Design review of a nanobody against LolA

The target was the bacterial cell envelope biogenesis protein LolA: MKHLYILLLSFSLSFASFDKIDSFDASFTQSVTDDKGKTLTYKGHISASKPQNALWSYKEPIQKDVFINSHQVIIVEPEIEQVIIRSIGSSLDFFNMIKNAKEIKKGTYEANFENKIFTITTSEEIIESISYIDEFENRVKIVFESQVQNKDINQEIFIPKYPLDFDIIRD

The starting binder was a nanobody of 115 residues: QVQLQESGGGLVQAGGSLRLSCAASGSTALGYPRTWYRQAPGKQREWVATMKRSGKPKYASSVEGRFTLSRDNAKNTVYLQMNSLKPEDTAVYYCNLRGQFFGYWGQGTQVTVSS

Modelled complex:
Amino acid sequence: MKHLYILLLSFSLSFASFDKIDSFDASFTQSVTDDKGKTLTYKGHISASKPQNALWSYKEPIQKDVFINSHQVIIVEPEIEQVIIRSIGSSLDFFNMIKNAKEIKKGTYEANFENKIFTITTSEEIIESISYIDEFENRVKIVFESQVQNKDINQEIFIPKYPLDFDIIRD
Amino acid sequence: QVQLQESGGGLVQAGGSLRLSCAASGSTALGYPRTWYRQAPGKQREWVATMKRSGKPKYASSVEGRFTLSRDNAKNTVYLQMNSLKPEDTAVYYCNLRGQFFGYWGQGTQVTVSS
């Protein structure tokens, strides 16, 4: 009779709300496919922390850091000694994009952000991929790996640092 | 829609010259830097040269003095003149149109430098 007390299966189905993600840290693989079907793959790491800080660090094939905050995107390209500073309008404002996402079927979300449609896929509580069409009409898909949500992130990583003699381009 | 077309690759003897072209089309091609990368078999793609938006060129140290960038704005084309070629310059050469995050890559053109 006491062996039947195993009924208390408390499955905590953890439904990750996008609103409950305060930080995001992951490796990524990004596929960019042009209109001729040719695909090139980029690899890097994202760190993002509320309210609106993100750092996309690309390692291959291009080494660059993309800093995103509430009012601008800063792209640091050390190989060519170049910095691009652009007013906010970024398609990769991570938290704002996921906040506006609406489920269109199980595990698939769409967000309309700055006149672009983003598709977000999830597996349980994990953000699996983000996809969209870029300014060159490439099909972009970003697949996340080794993801950690809500870990403390050193906020100093979001401060762009580069030598003063870099070529600065303001768009 | 943007398109990039590389051309001018081929087989050349060491000490020879080749001129690569990167022609861009489409309404979004203007105003983005044009960059050359190369990739040898079994190696990572490496930066070679950039025609910055300002028109100022920058070169990797391994090619400086041998390679020269120029551009023809009427044809929206950037040229890479490669002189004094070495077997170490053997690679697929890719043109990249730098965008906000990712840019656009051409299909590549093979350069083979025989000894």

The site lay on LolA's strands and adjoining loops. It combined an acidic stretch (Glu77, Glu79 and Glu81, around Ile80) with a largely hydrophobic surface that included Val32, Leu40, Tyr42, Tyr58 and Ile62. Residues are numbered sequentially along each chain, not by an antibody scheme.

All structures, and every judgment that binding rose, fell or held steady, were computed rather than measured. Each variant was made from the best design so far, called the parent, and compared with it.

1. The K58R+Q100L+F102R variant's predicted binding paralleled the parent's, and the parent was kept. Binder Arg58 preserved a salt bridge with LolA's Glu81 and added a hydrogen bond to its Glu79 backbone. In CDR3, Leu100 lost the hydrogen bond to target Arg86, and Arg102 lay against target Phe136, away from the patch that Phe102 had covered. The pose shifted, and gains may have offset losses.

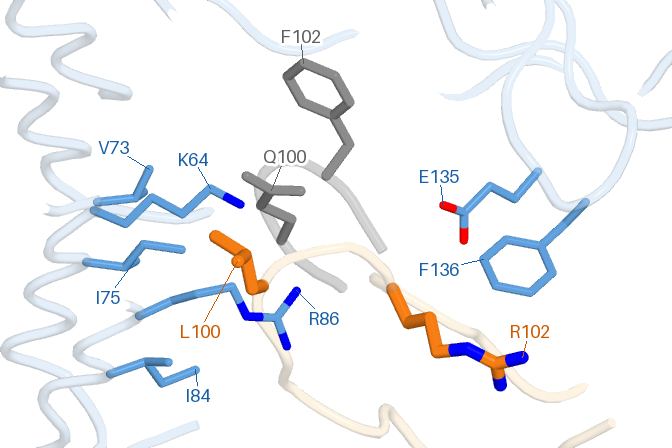
Q100L+F102R near LolA's Ile75, Arg86 and Phe136, with old side chains gray, new ones orange and target residues blue. These views use one predicted model apiece and draw its polar contacts as dashes; only those that persist from model to model count as bonds in the text.

2. Relative to the parent, Q100G greatly strengthened the predicted association and was carried forward. Gln100 in CDR3 had touched LolA's Ile75 and Arg86, whereas glycine made no lasting contact. The binder resettled, bringing Pro33 onto target Ile80 and hydrogen bonding through Tyr37 and Gln44 to target Glu79 and Glu60. Removing the side chain probably allowed a better fit elsewhere.

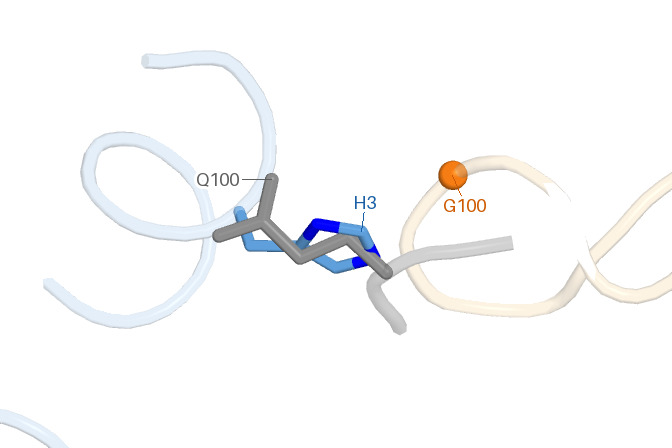
Q100G, with the old binder laid onto the new pose and LolA's His3 drawn.

3. The swap T50I stood far below the parent in predicted binding. Thr50 in CDR2 had hydrogen bonded to the backbone of LolA's Glu79. Isoleucine still met target Ile80 but had no hydroxyl for that bond, a likely cause of the drop. Binder Pro33 and Lys58 also lost contacts with the same loop.

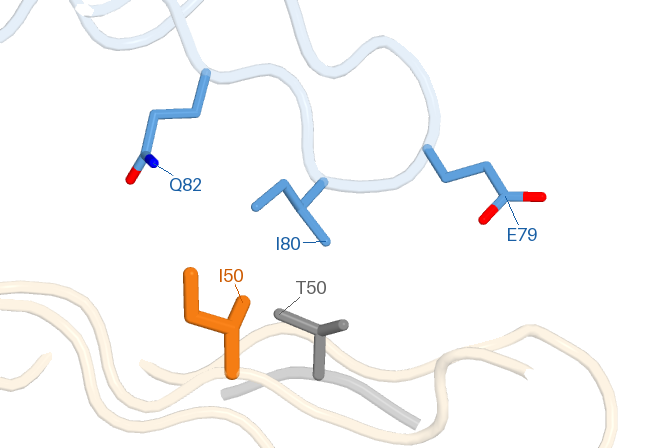
T50I beside LolA's Glu79, Ile80 and Gln82.

4. Carrying G100A, the binder formed a modelled interaction far weaker than the parent's. Alanine only grazed LolA's Ile75, Arg86 and Glu135, yet the pose moved, and binder Tyr37 and Thr50 lost their hydrogen bonds to target Glu79. With glutamine also inferior, this position seemed to need glycine's small size or backbone freedom.

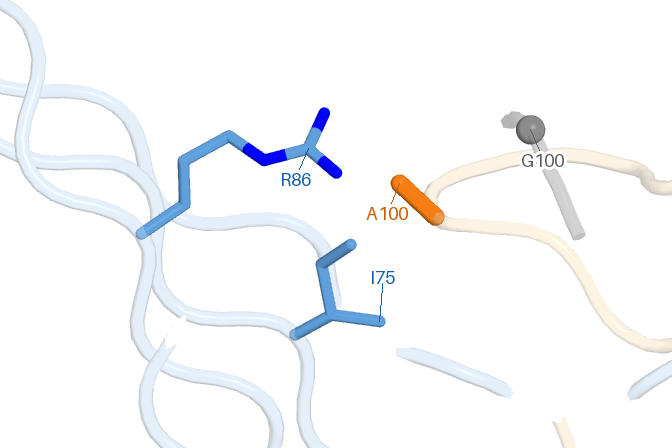
G100A near LolA's Ile75 and Arg86, with the old binder laid onto the new pose.

5. The A29Y+F101G+G103L variant underperformed the parent in predicted binding. Position 29 in CDR1 stayed clear of the target. In CDR3, Gly101 gave up phenylalanine's packing and a backbone hydrogen bond to LolA's Lys64. Leu103 reached target Tyr42 and Ile62, while binder Phe102 lost target Gln30, Val32 and Tyr42. Leucine may have displaced its neighbour, but the swaps were not separated.

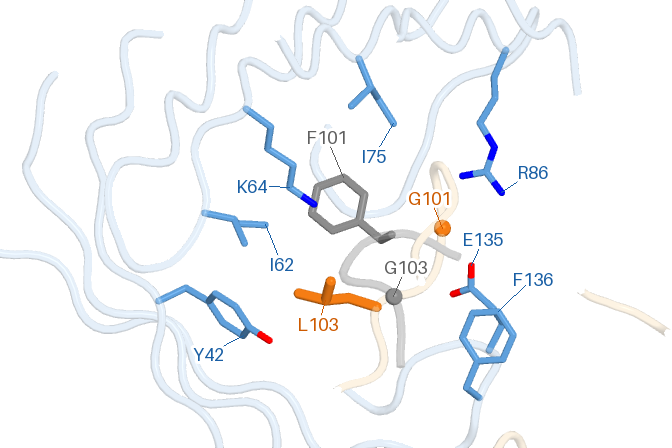
F101G+G103L near LolA's Tyr42, Ile62, Lys64 and Arg86.

6. Relative to the parent, N96Q weakened the predicted association. Both amides at this CDR3 position only brushed LolA's Ile62. Elsewhere, binder Thr50 lost its bond to target Glu79, and binder Lys52 and Arg98 lost packing on target Glu81 and Ile62. The extra methylene apparently acted indirectly.

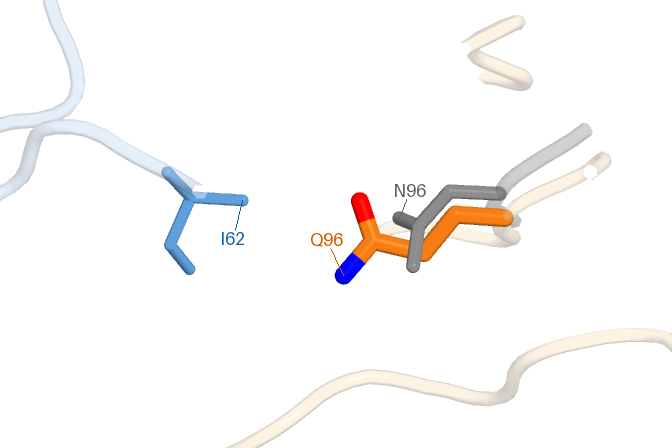
N96Q beside LolA's Ile62.

7. The swap S54N ranked above the parent in predicted binding and was carried forward. Ser54 in CDR2 had lightly touched LolA's Asp167, and asparagine made no persistent contact. Neighbouring binder Arg53, however, gained a salt bridge with that aspartate, so the benefit may have come from repositioning the loop.

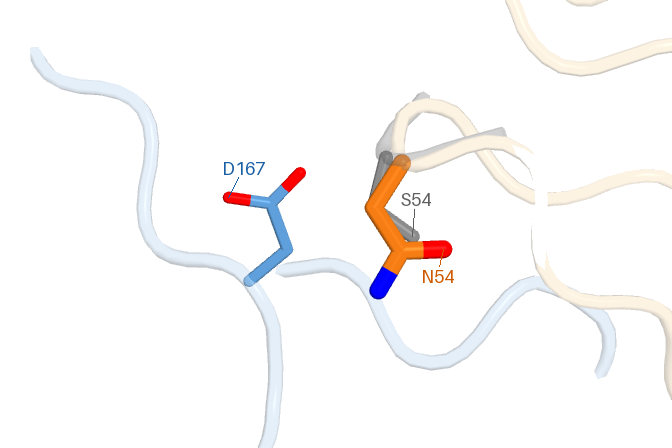
S54N near LolA's Asp167.

8. Carrying K52Y+R53I+F102G, the binder was predicted to interact far more weakly than the parent. The swaps removed two CDR2 charges that had paired with LolA's Glu81 and Asp167, and the CDR3 ring that had covered its Gln30, Val32, Tyr42 and Tyr58. The variant could not be placed reliably, so its contacts were unknown, and no single swap could be blamed.

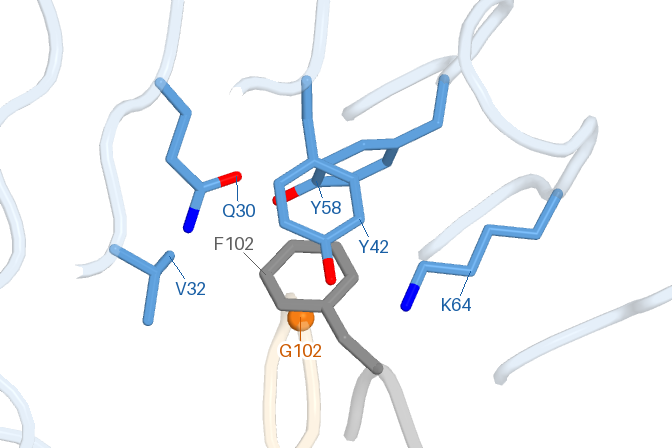
F102G with LolA's Gln30, Val32, Tyr42 and Tyr58.

9. The R98L variant's predicted binding fell far short of the parent's. Arg98 in CDR3 had formed salt bridges with LolA's Glu77 and Glu79 while lying against its Ile62 and Ile80. Leucine met only target Ile84, the pose shifted, and binder Tyr37 let go of target Glu79. The positive charge had probably anchored the binder on the acidic stretch.

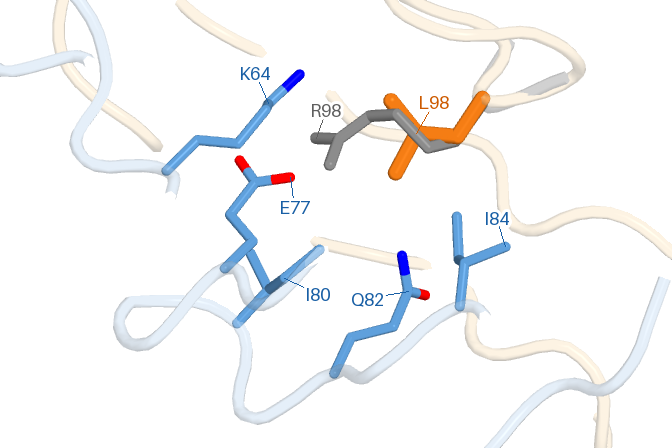
R98L near LolA's Glu77, Ile80 and Ile84, with the old binder laid onto the new pose.

10. Relative to the parent, P33A+K58R+F102R weakened the computed association. Binder Ala33 still touched LolA's Ile80, and Arg58 still paired with target Glu81. Arg102 again left the hydrophobic patch for target Phe136, and binder Phe101 lost its backbone bond to target Lys64. The contacts pointed to F102R, although it had been tolerated in variant 1, with a different parent and set of swaps.

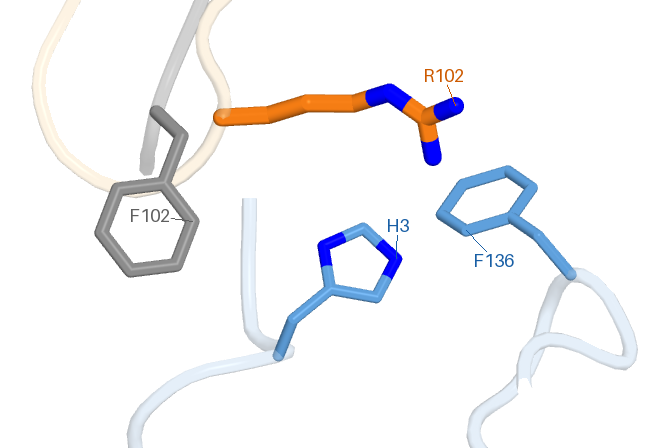
F102R with LolA's His3 and Phe136, the old binder laid onto the new pose.

11. The swap R98Y placed far behind the parent in predicted binding. Tyrosine touched LolA's Ile84 and hydrogen bonded to its Asp171, but both of arginine's salt bridges disappeared. As the pose moved, binder Tyr37 and Thr50 lost their bonds to target Glu79. Like leucine, tyrosine suggested that bulk could not replace charge here.

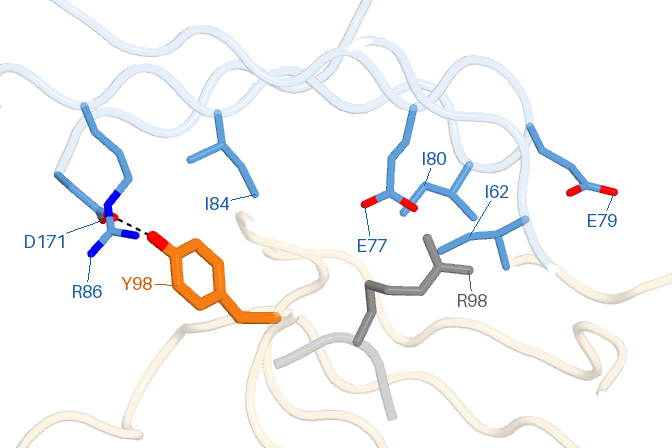
R98Y among LolA's Glu77, Glu79, Ile84 and Asp171.

12. Carrying F101Y, the binder formed a weaker modelled interaction than the parent. Phe101 had nestled among LolA's Tyr58, Lys64, Val66, Ile75 and Leu92. Tyrosine kept the backbone bond to target Lys64 and added a hydrogen bond to target Arg86, but of that packing only Ile75 remained. Binder Phe102 also lost target Val32. The hydroxyl may have drawn the ring out of its nonpolar surroundings.

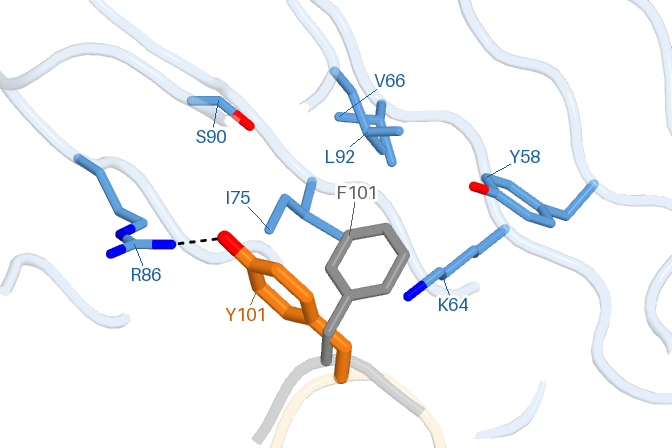
F101Y among LolA's Tyr58, Lys64, Ile75 and Arg86.

13. The A29Y variant's predicted binding roughly matched the parent's, and the swap was not kept. Neither residue at this CDR1 position held a target contact. This suggested that the loss in variant 5 had come from its CDR3 swaps.

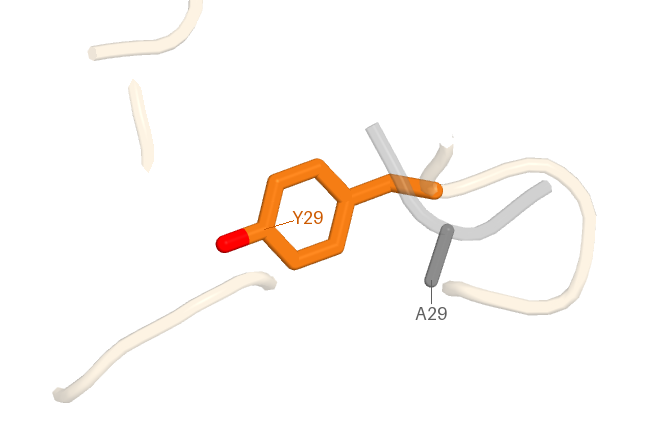
A29Y, with no target residue close enough to be drawn.

14. Relative to the parent, P33V+K52N+F102R greatly weakened the predicted association. Binder Val33 stayed on LolA's Ile80, but neutral Asn52 lost the salt bridge to target Glu81. Arg102 traded aromatic packing for a salt bridge with target Asp134, and binder Thr50 and Lys58 lost their bonds to the target backbone. One new ion pair apparently could not repay these combined losses.

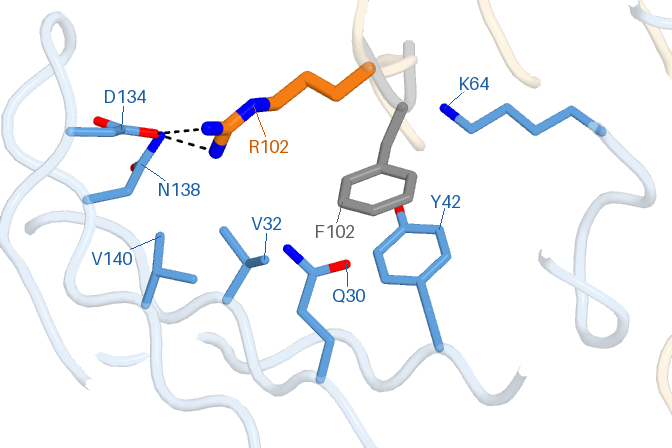
F102R near LolA's Val32, Tyr42 and Asp134.

15. The set K52Y+F101Q+F102Y ranked far below the parent in predicted binding. Binder Tyr52 exchanged the salt bridge with LolA's Glu81 for a hydrogen bond to its Ile80 backbone. Gln101 and Tyr102 gained hydrogen bonds, including to target Tyr58 and Asp134, but packed less widely. The pose shifted and binder Tyr37 lost target Glu79. Any of the swaps could have contributed.

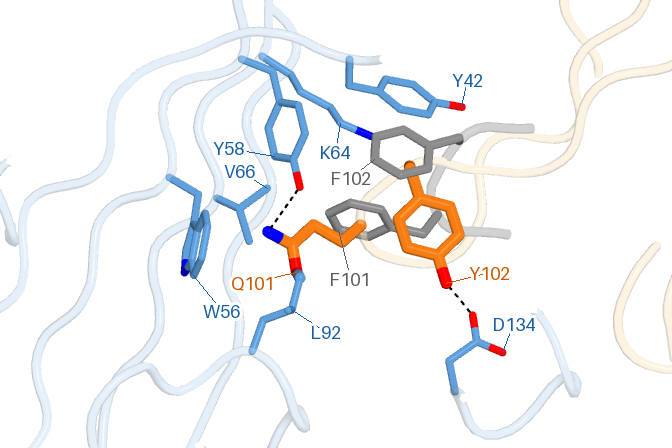
F101Q+F102Y near LolA's Tyr42, Tyr58, Lys64 and Asp134.

16. Carrying T35L+G99M+F101G, the binder formed a stronger predicted interaction than the parent, and all three swaps were kept. In CDR1, Leu35 packed against LolA's Ile80, which threonine had only skimmed. Met99 in CDR3, like the glycine before it, made no stable contact. Gly101 shed the ring's packing but, unlike in variant 5, retained the backbone bond to target Lys64, while binder Phe102 gained target Ile62 and Lys64. Better packing at binder positions 35 and 102 may explain the gain, though no swap was isolated.

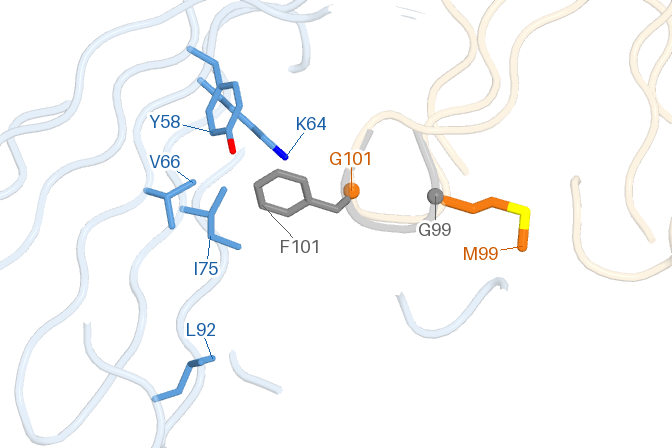
G99M+F101G near LolA's Tyr58, Lys64, Val66 and Ile75.

Variant 16 was the best design overall. It carried T35L+S54N+G99M+Q100G+F101G and was predicted to bind far better than the start, with a confidently modelled interface.

Its sequence was: QVQLQESGGGLVQAGGSLRLSCAASGSTALGYPRLWYRQAPGKQREWVATMKRNGKPKYASSVEGRFTLSRDNAKNTVYLQMNSLKPEDTAVYYCNLRMGGFGYWGQGTQVTVSS

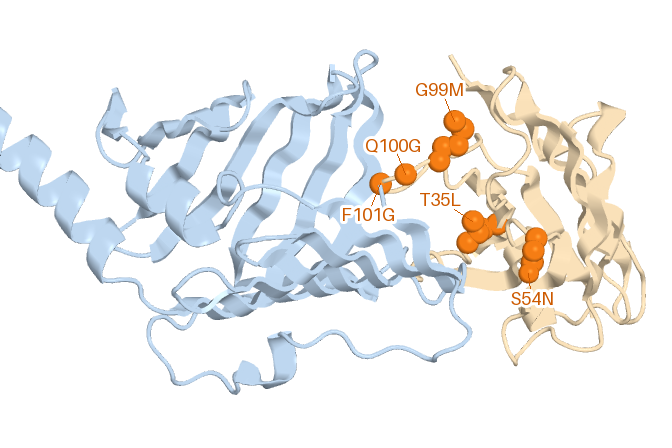
The whole final complex, with LolA pale blue, the binder pale orange and side chains that differ from the start as orange spheres.

The predictions favored a binder that met LolA's acidic stretch with positive charge and hydrogen bonds. Binder Arg98 paired with target Glu77 and Glu79, binder Lys52 and Lys58 paired with target Glu81, and binder Tyr37 and Thr50 bonded to target Glu79. Nonpolar Pro33 and Leu35 covered target Ile80 in the middle of that stretch.

On the hydrophobic surface, the predictions favored aromatic side chains, with binder Phe102 against target Tyr42 and Tyr58 and binder Trp105 against target Leu40 and Ile62. That evidence was less direct, since Phe102 was never swapped alone and Trp105 was never varied. Binder position 100 did best as glycine, and position 101 could do without its ring in a design that kept the backbone bond to target Lys64.

The swaps to avoid, by these predictions, were those that removed the charge at binder position 98 or the hydroxyl at 50, added a side chain at 100, lengthened Asn96 or put tyrosine at 101. New polar contacts did not rescue variants that loosened the hold on LolA's Glu79 loop.